The target, a DUF1858 domain-containing protein from Alphaproteobacteria: MRQTHLRAGMTLEEIMAHWPDTVAVMLRHHMLCVGCPITAFHSVSDACQEHGIDEKAFRRELELAITEG

The starting design, a 94-residue minibinder: SNPSAEELARRLEEVGARIDAKHRRGEDAPEEEARFDRLFEELRAAFVEAIRAGKMKPKFLDMLDMAVENAKEDSQYEKFGIVAALLLRLAANQ

Co-folded model of the target and the binder:
Amino acid sequence: MRQTHLRAGMTLEEIMAHWPDTVAVMLRHHMLCVGCPITAFHSVSDACQEHGIDEKAFRRELELAITEG
Amino acid sequence: SNPSAEELARRLEEVGARIDAKHRRGEDAPEEEARFDRLFEELRAAFVEAIRAGKMKPKFLDMLDMAVENAKEDSQYEKFGIVAALLLRLAANQ
């Protein structure tokens, strides 16, 4: 697998499918919607806005899960 | 009978929905929560066995445990069943 960084427009569903370790990051933030159909339409920005999460920090957590997974 | 992990996740979703409905009405759901706990223990045992068999990476058990704790804390029991089904699907593709 190539080292790949998140793209700004990726949906939650795409992220989880490519990097399953990112599900743990989402669960740490109590994002139980990870199993829901809406994840095909929500970007990282949408999720952070909805849950009151600092997007820059959250993207860094995702990048770490992608790199270390 | 000996239900599959996928069937256990579906049953957890169903009983979880009943728990959530009662909680929305301000009611306790002790019988439903007891059933939820029994189903969860069966599902968890299936994850442990799959890991021992080399069919599932240990990280999926960690995620299952995080999900159930969060679901109970947030009173979102139905969503736990949906997350469990997601974890089974992702684990199958690893």
């Amino acid at each position: 697998m190539r080292q790949t960084h998140l793209r700004a427009g990726m949906t939650l569903e795409e992220i989880m499918a490519h990097w399953p370790d990112t599900v743990a990051v989402m669960l740490r933030h109590h994002m139980l919607c990870v199993g829901c159909p809406i994840t095909a339409f929500h970007s990282v920005s949408d999720a952070c806005q909805e849950h009151g999460i600092d997007e820059k920090a959250f993207r860094r957590e995702l990048e770490l899960a992608i790199t270390e997974g | 009978s000996n239900p599959s992990a996928e069937e256990l996740a579906r049953r957890l979703e169903e009983v979880g929905a009943r728990i959530d409905a009662k909680h929305r009405r301000g009611e306790d759901a002790p019988e439903e929560e007891a059933r939820f706990d029994r189903l969860f223990e069966e599902l968890r045992a299936a994850f442990v066995e799959a890991i021992r068999a080399g069919k599932m990476k240990p990280k999926f058990l960690d995620m299952l445990d995080m999900a159930v704790e969060n679901a109970k804390e947030d009173s979102q029991y139905e969503k736990f069943g949906i997350v469990a089904a997601l974890l089974l699907r992702l684990a199958a593709n690893q």

The site was largely helical, with a nonpolar surface formed by target Pro20, Val23, Ala24, Leu27, Leu32, Val34 and Gly35 alongside the polar Asp21, Arg28 and His30. The binder met it with helices 3 and 4 and the loop between them. Every structure and binding outcome here was computed, and nothing was measured.

The first trial made the replacement L86K in binder helix 4, where leucine lay against target Val34 and Gly35. It was predicted to be tolerated, but the starting design remained the current lead. Lysine touched target Met16 and Gly35, its long carbon chain perhaps standing in for leucine.

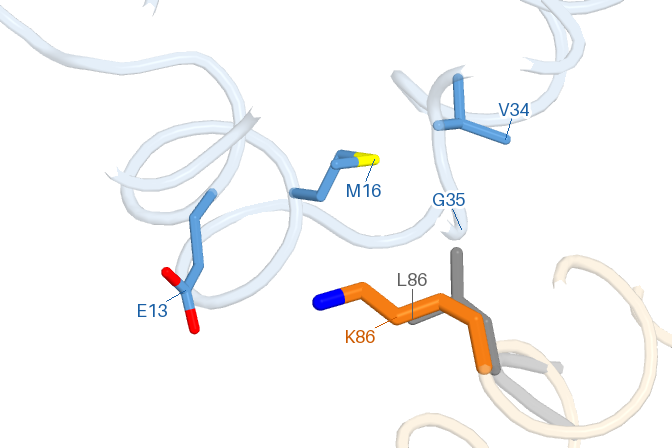
L86K, with the old side chain in gray, the new one in orange, and target Glu13, Met16, Val34 and Gly35 in blue. In every panel, a dashed line is a polar contact in that particular model; the text counts only contacts that most of the models share.

N70V replaced a helix 3 asparagine that hydrogen-bonded to the backbone of target Leu27 and touched His30 and Leu32. Computed binding went up, and this became the current lead. Valine lost the hydrogen bond but kept the other contacts, while binder Met66, Asp74 and Ile82 gained packing against target Ala24, His30 and Cys36, respectively. A compact nonpolar group probably suited the surface around Leu32.

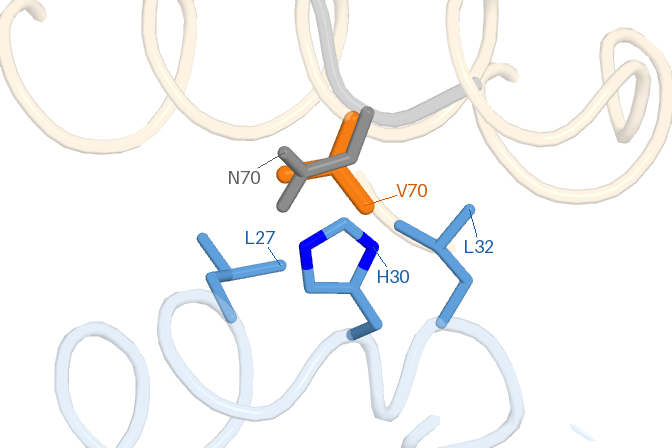
N70V beside target Leu27, His30 and Leu32.

K59N/L90R changed the helix 3 lysine that formed a salt bridge with target Asp21 and a helix 4 leucine resting on target Met16. The pair scored far below the current lead, and no reliable binding arrangement emerged. Losing the charge pair or putting a charge beside methionine could each have contributed.

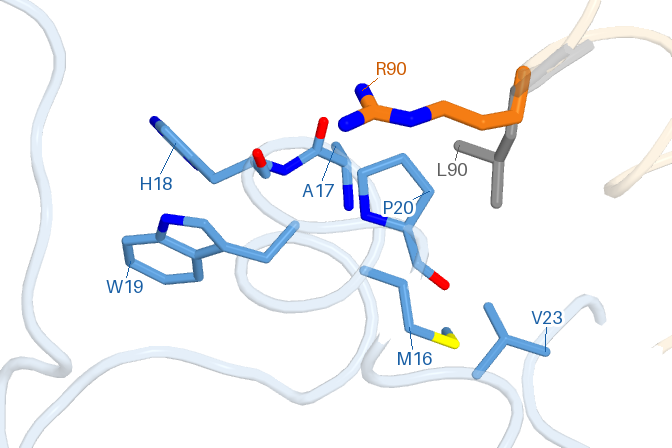
L90R overlaid on the earlier design's pose, near target Met16, Ala17, Pro20 and Val23.

In M66L/L87P, the helix 3 methionine had contacted target Ala24, Leu27 and Arg28, while the helix 4 leucine had only grazed target Val23. Computed binding went down sharply. Leu66 kept the same partners and Pro87 had no lasting ones. Proline lacks the backbone hydrogen that a helix uses for bonding, making it the likelier culprit, though it was not tested alone.

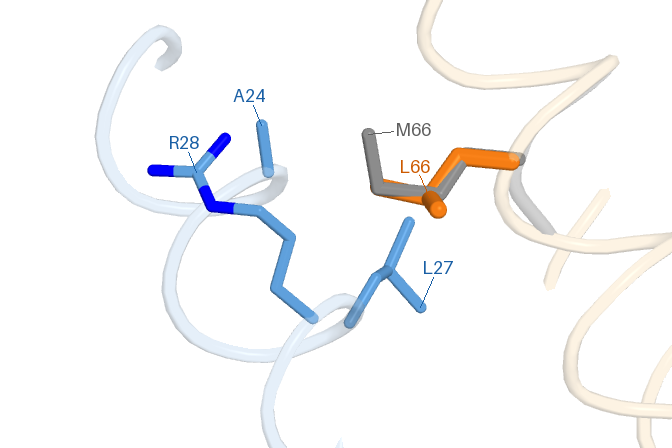
M66L with target Ala24, Leu27 and Arg28.

A67F enlarged a helix 3 alanine that sat against target Leu27. It was predicted to be severely damaging, and the complex could not be modelled with confidence. There was probably no room for a ring where the two proteins approached so closely.

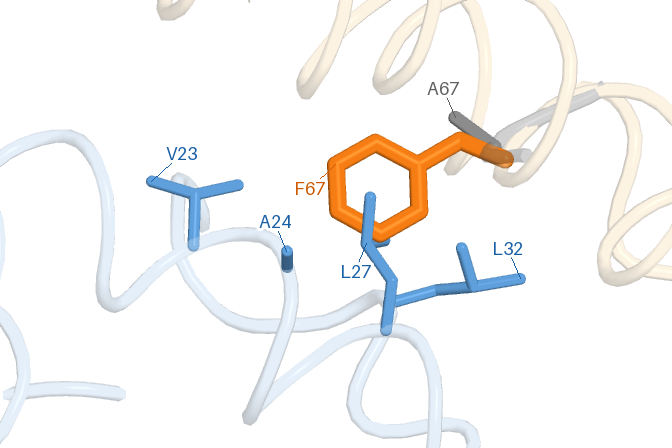
A67F superimposed on the earlier design's pose, with target Val23, Ala24, Leu27 and Leu32.

E73D/L86I altered a helix 3 glutamate that brushed target His30, along with binder Leu86, which now lay on target Met16 and Val34. The variant scored below the current lead. Asp73 made no persistent contact, Ile86 touched only target Gly35, and binder Ile82 lost target Cys36. Reduced packing along helix 4 may have been the cost, although either replacement could have mattered.

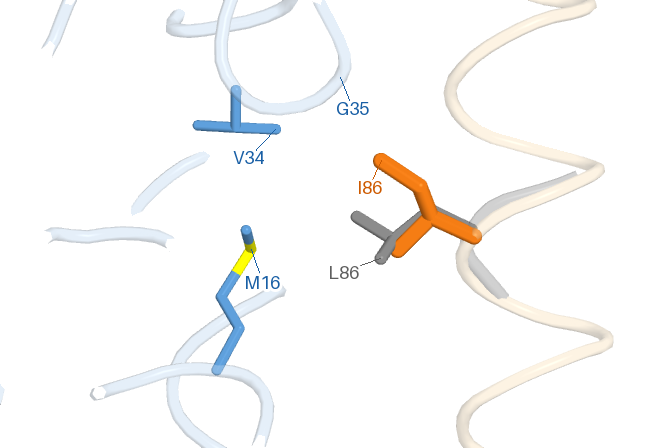
L86I near target Met16, Val34 and Gly35.

K57A trimmed a binder loop lysine that had no regular partner on the target. Computed binding stayed about level, and the replacement was not kept. Alanine also made no lasting contact, consistent with a position outside the interface.

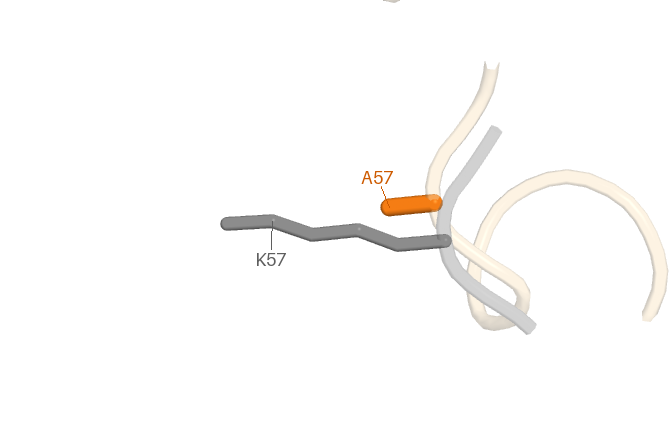
K57A, with no target residue near enough to draw.

A71W/V83L added bulk at two binder positions facing target Leu32, which Ala71 in helix 3 skimmed and Val83 in helix 4 pressed against. The pair was predicted to be damaging. Trp71 found no stable contact, Leu83 shifted to target Leu27 and Val34, and binder Ile82 traded target Cys36 for Val34. Binder Asp74 lost its hydrogen bond and packing with target His30, suggesting that the extra bulk disturbed the surrounding fit.

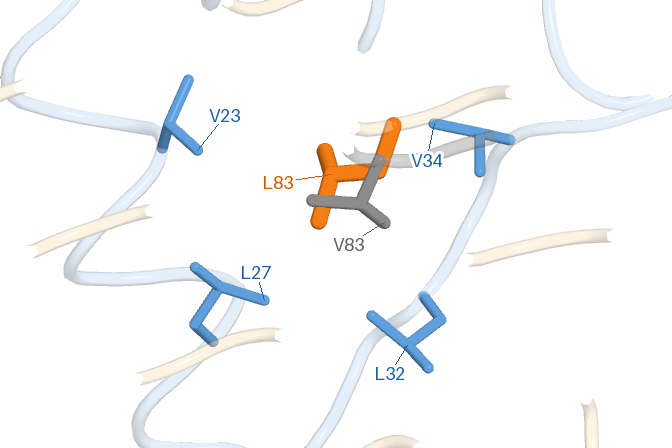
V83L among target Val23, Leu27, Leu32 and Val34.

K59F/M66G replaced the lysine paired with target Asp21 and the methionine spanning target Ala24, Leu27 and Arg28. Computed binding went down steeply, with no dependable placement of the binder. Phenylalanine cannot form a salt bridge, and glycine removes packing and tends to loosen helices, so either could have been responsible.

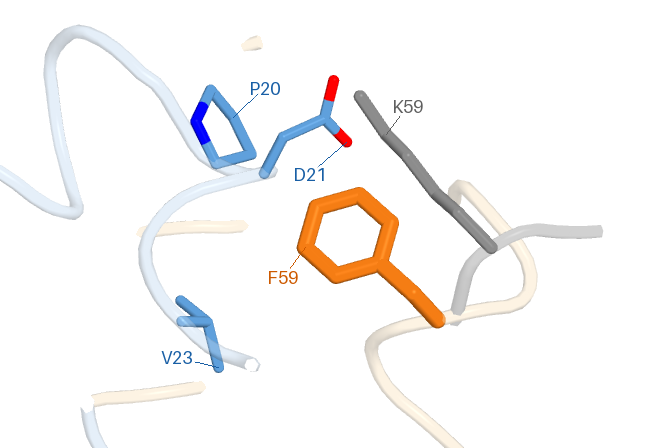
K59F beside target Pro20, Asp21 and Val23.

M66L/I82G changed that same methionine together with a helix 4 isoleucine lying on target Gly35 and Cys36. The pair scored above the current lead and took its place, with N70V retained. Leu66 contacted only target Leu27, and Gly82 scarcely reached Gly35. These sparser contacts did not explain the gain, and neither replacement could be credited alone. The result did strengthen the suspicion against proline in M66L/L87P.

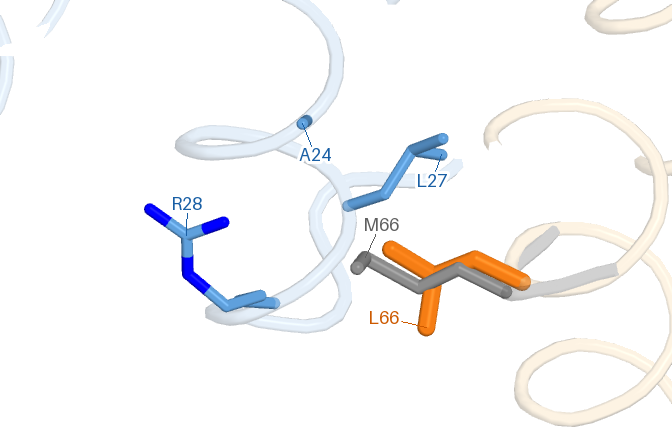
M66L shown against target Ala24, Leu27 and Arg28.

E73D was next tried alone, shortening the glutamate at the edge of target His30. It scored about even with the current lead and was not adopted. Aspartate again had no persistent contact. This pointed toward L86I in the earlier pair, although the background design had since changed.

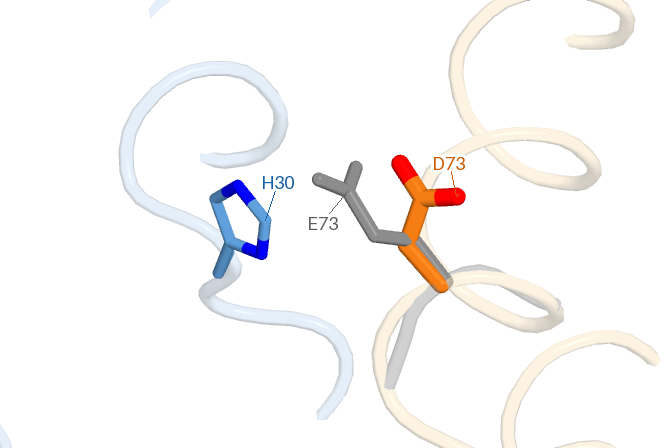
E73D near target His30.

L90N put a polar amide in place of the binder leucine that rested on target Met16. Computed binding went down. Asparagine only brushed target Met16 and Val23, and was probably too polar to replace leucine's hydrophobic packing.

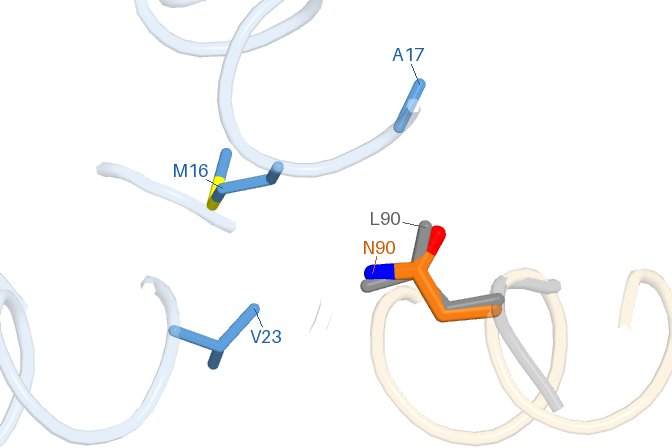
L90N with target Met16, Ala17 and Val23.

R18E/L86V reversed a charge in binder helix 1, which had no regular target contact at that position, and shortened the leucine covering target Met16, Val34 and Gly35. The pair was predicted to be tolerated but was not carried forward. Glu18 remained unengaged and Val86 kept only Gly35. Binder Val83 picked up target Val34, perhaps compensating.

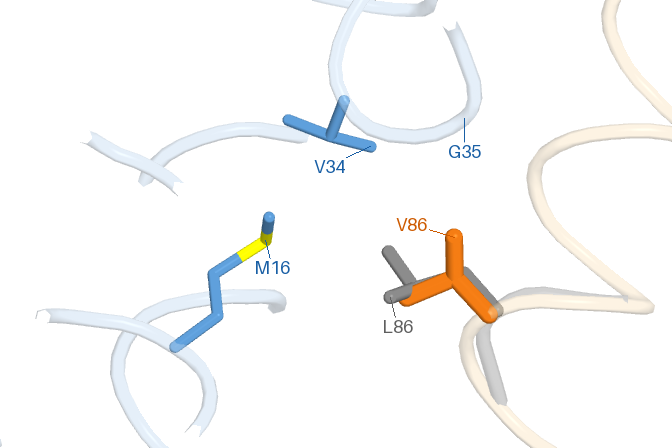
L86V beside target Met16, Val34 and Gly35.

E73Q removed the charge from the glutamate that grazed target His30. Computed binding was essentially unchanged, and the current lead stood. Glutamine made the same glancing contact, suggesting that the charge mattered little.

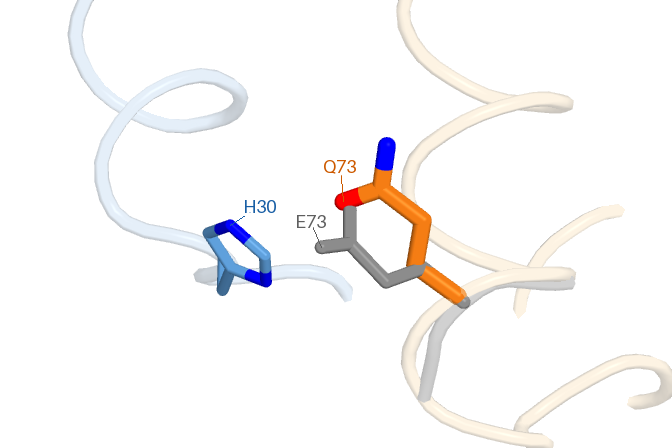
E73Q next to target His30.

Q76M/L90W replaced a binder loop glutamine touching target Leu32 and the leucine on target Met16. The variant scored far below the current lead. Met76 kept Leu32, Trp90 reached target Met16 and Ala17, and binder Leu86 gained target Val23. However, binder Phe60 and Met63 lost their packing against target Pro20 and Asp21, respectively. The large ring may have displaced that part of helix 3, though its effect was not isolated.

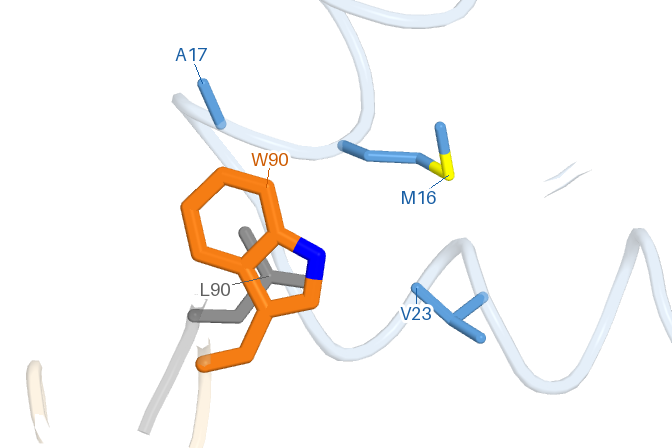
L90W near target Met16, Ala17 and Val23.

M63L exchanged a helix 3 methionine that lay against target Asp21 and Val23. It was predicted to be tolerated and was not kept. Leucine contacted target Val23 and Ala24, and binder Leu66 also gained Ala24, so one nonpolar arrangement apparently substituted for another.

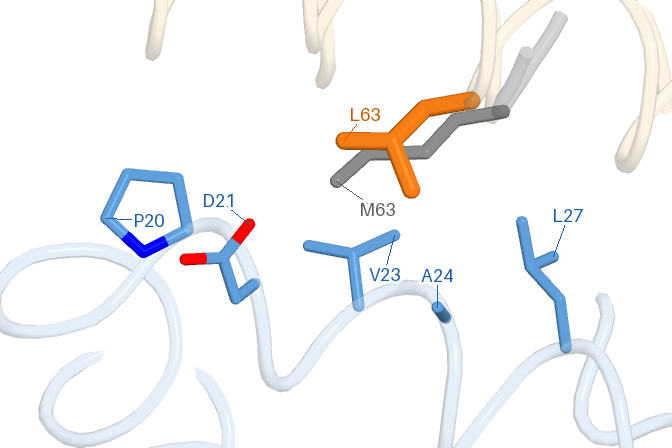
M63L among target Pro20, Asp21, Val23, Ala24 and Leu27.

The best design overall carried M66L/N70V/I82G and scored far above the start, with a confidently predicted interface: SNPSAEELARRLEEVGARIDAKHRRGEDAPEEEARFDRLFEELRAAFVEAIRAGKMKPKFLDMLDLAVEVAKEDSQYEKFGGVAALLLRLAANQ

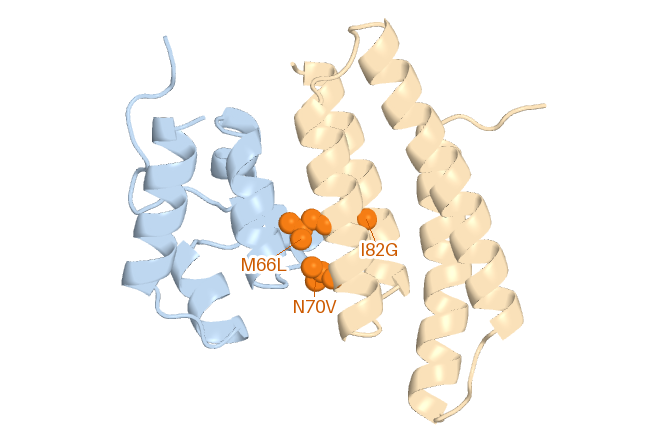
The final complex, with the target in pale blue, the binder in pale orange, and side chains that differ from the start as orange spheres.

Against this target, the predictions favored a binder face of small and medium nonpolar side chains. On helix 3, Phe60 met target Pro20, methionine or leucine at 63 covered target Val23, Leu66 and a small Ala67 lay against target Leu27, and Val70 met target His30 and Leu32. Binder Gln76, Lys79 and Val83 also surrounded target Leu32. On helix 4, leucine was preferred at 90 against target Met16, while position 86 accepted lysine or, in one pair, valine. Two polar links completed the interface, binder Lys59 to target Asp21 and binder Asp74 to target His30. Variants that lost them scored lower, though none tested either link alone.

Binder positions 57 and 73 appeared permissive. The predictions argued against a large ring at 67 or a polar residue at 90 and, less certainly because the replacements came in pairs, against added bulk at 71, 83 or 90, isoleucine at 86, glycine at 66 and proline at 87.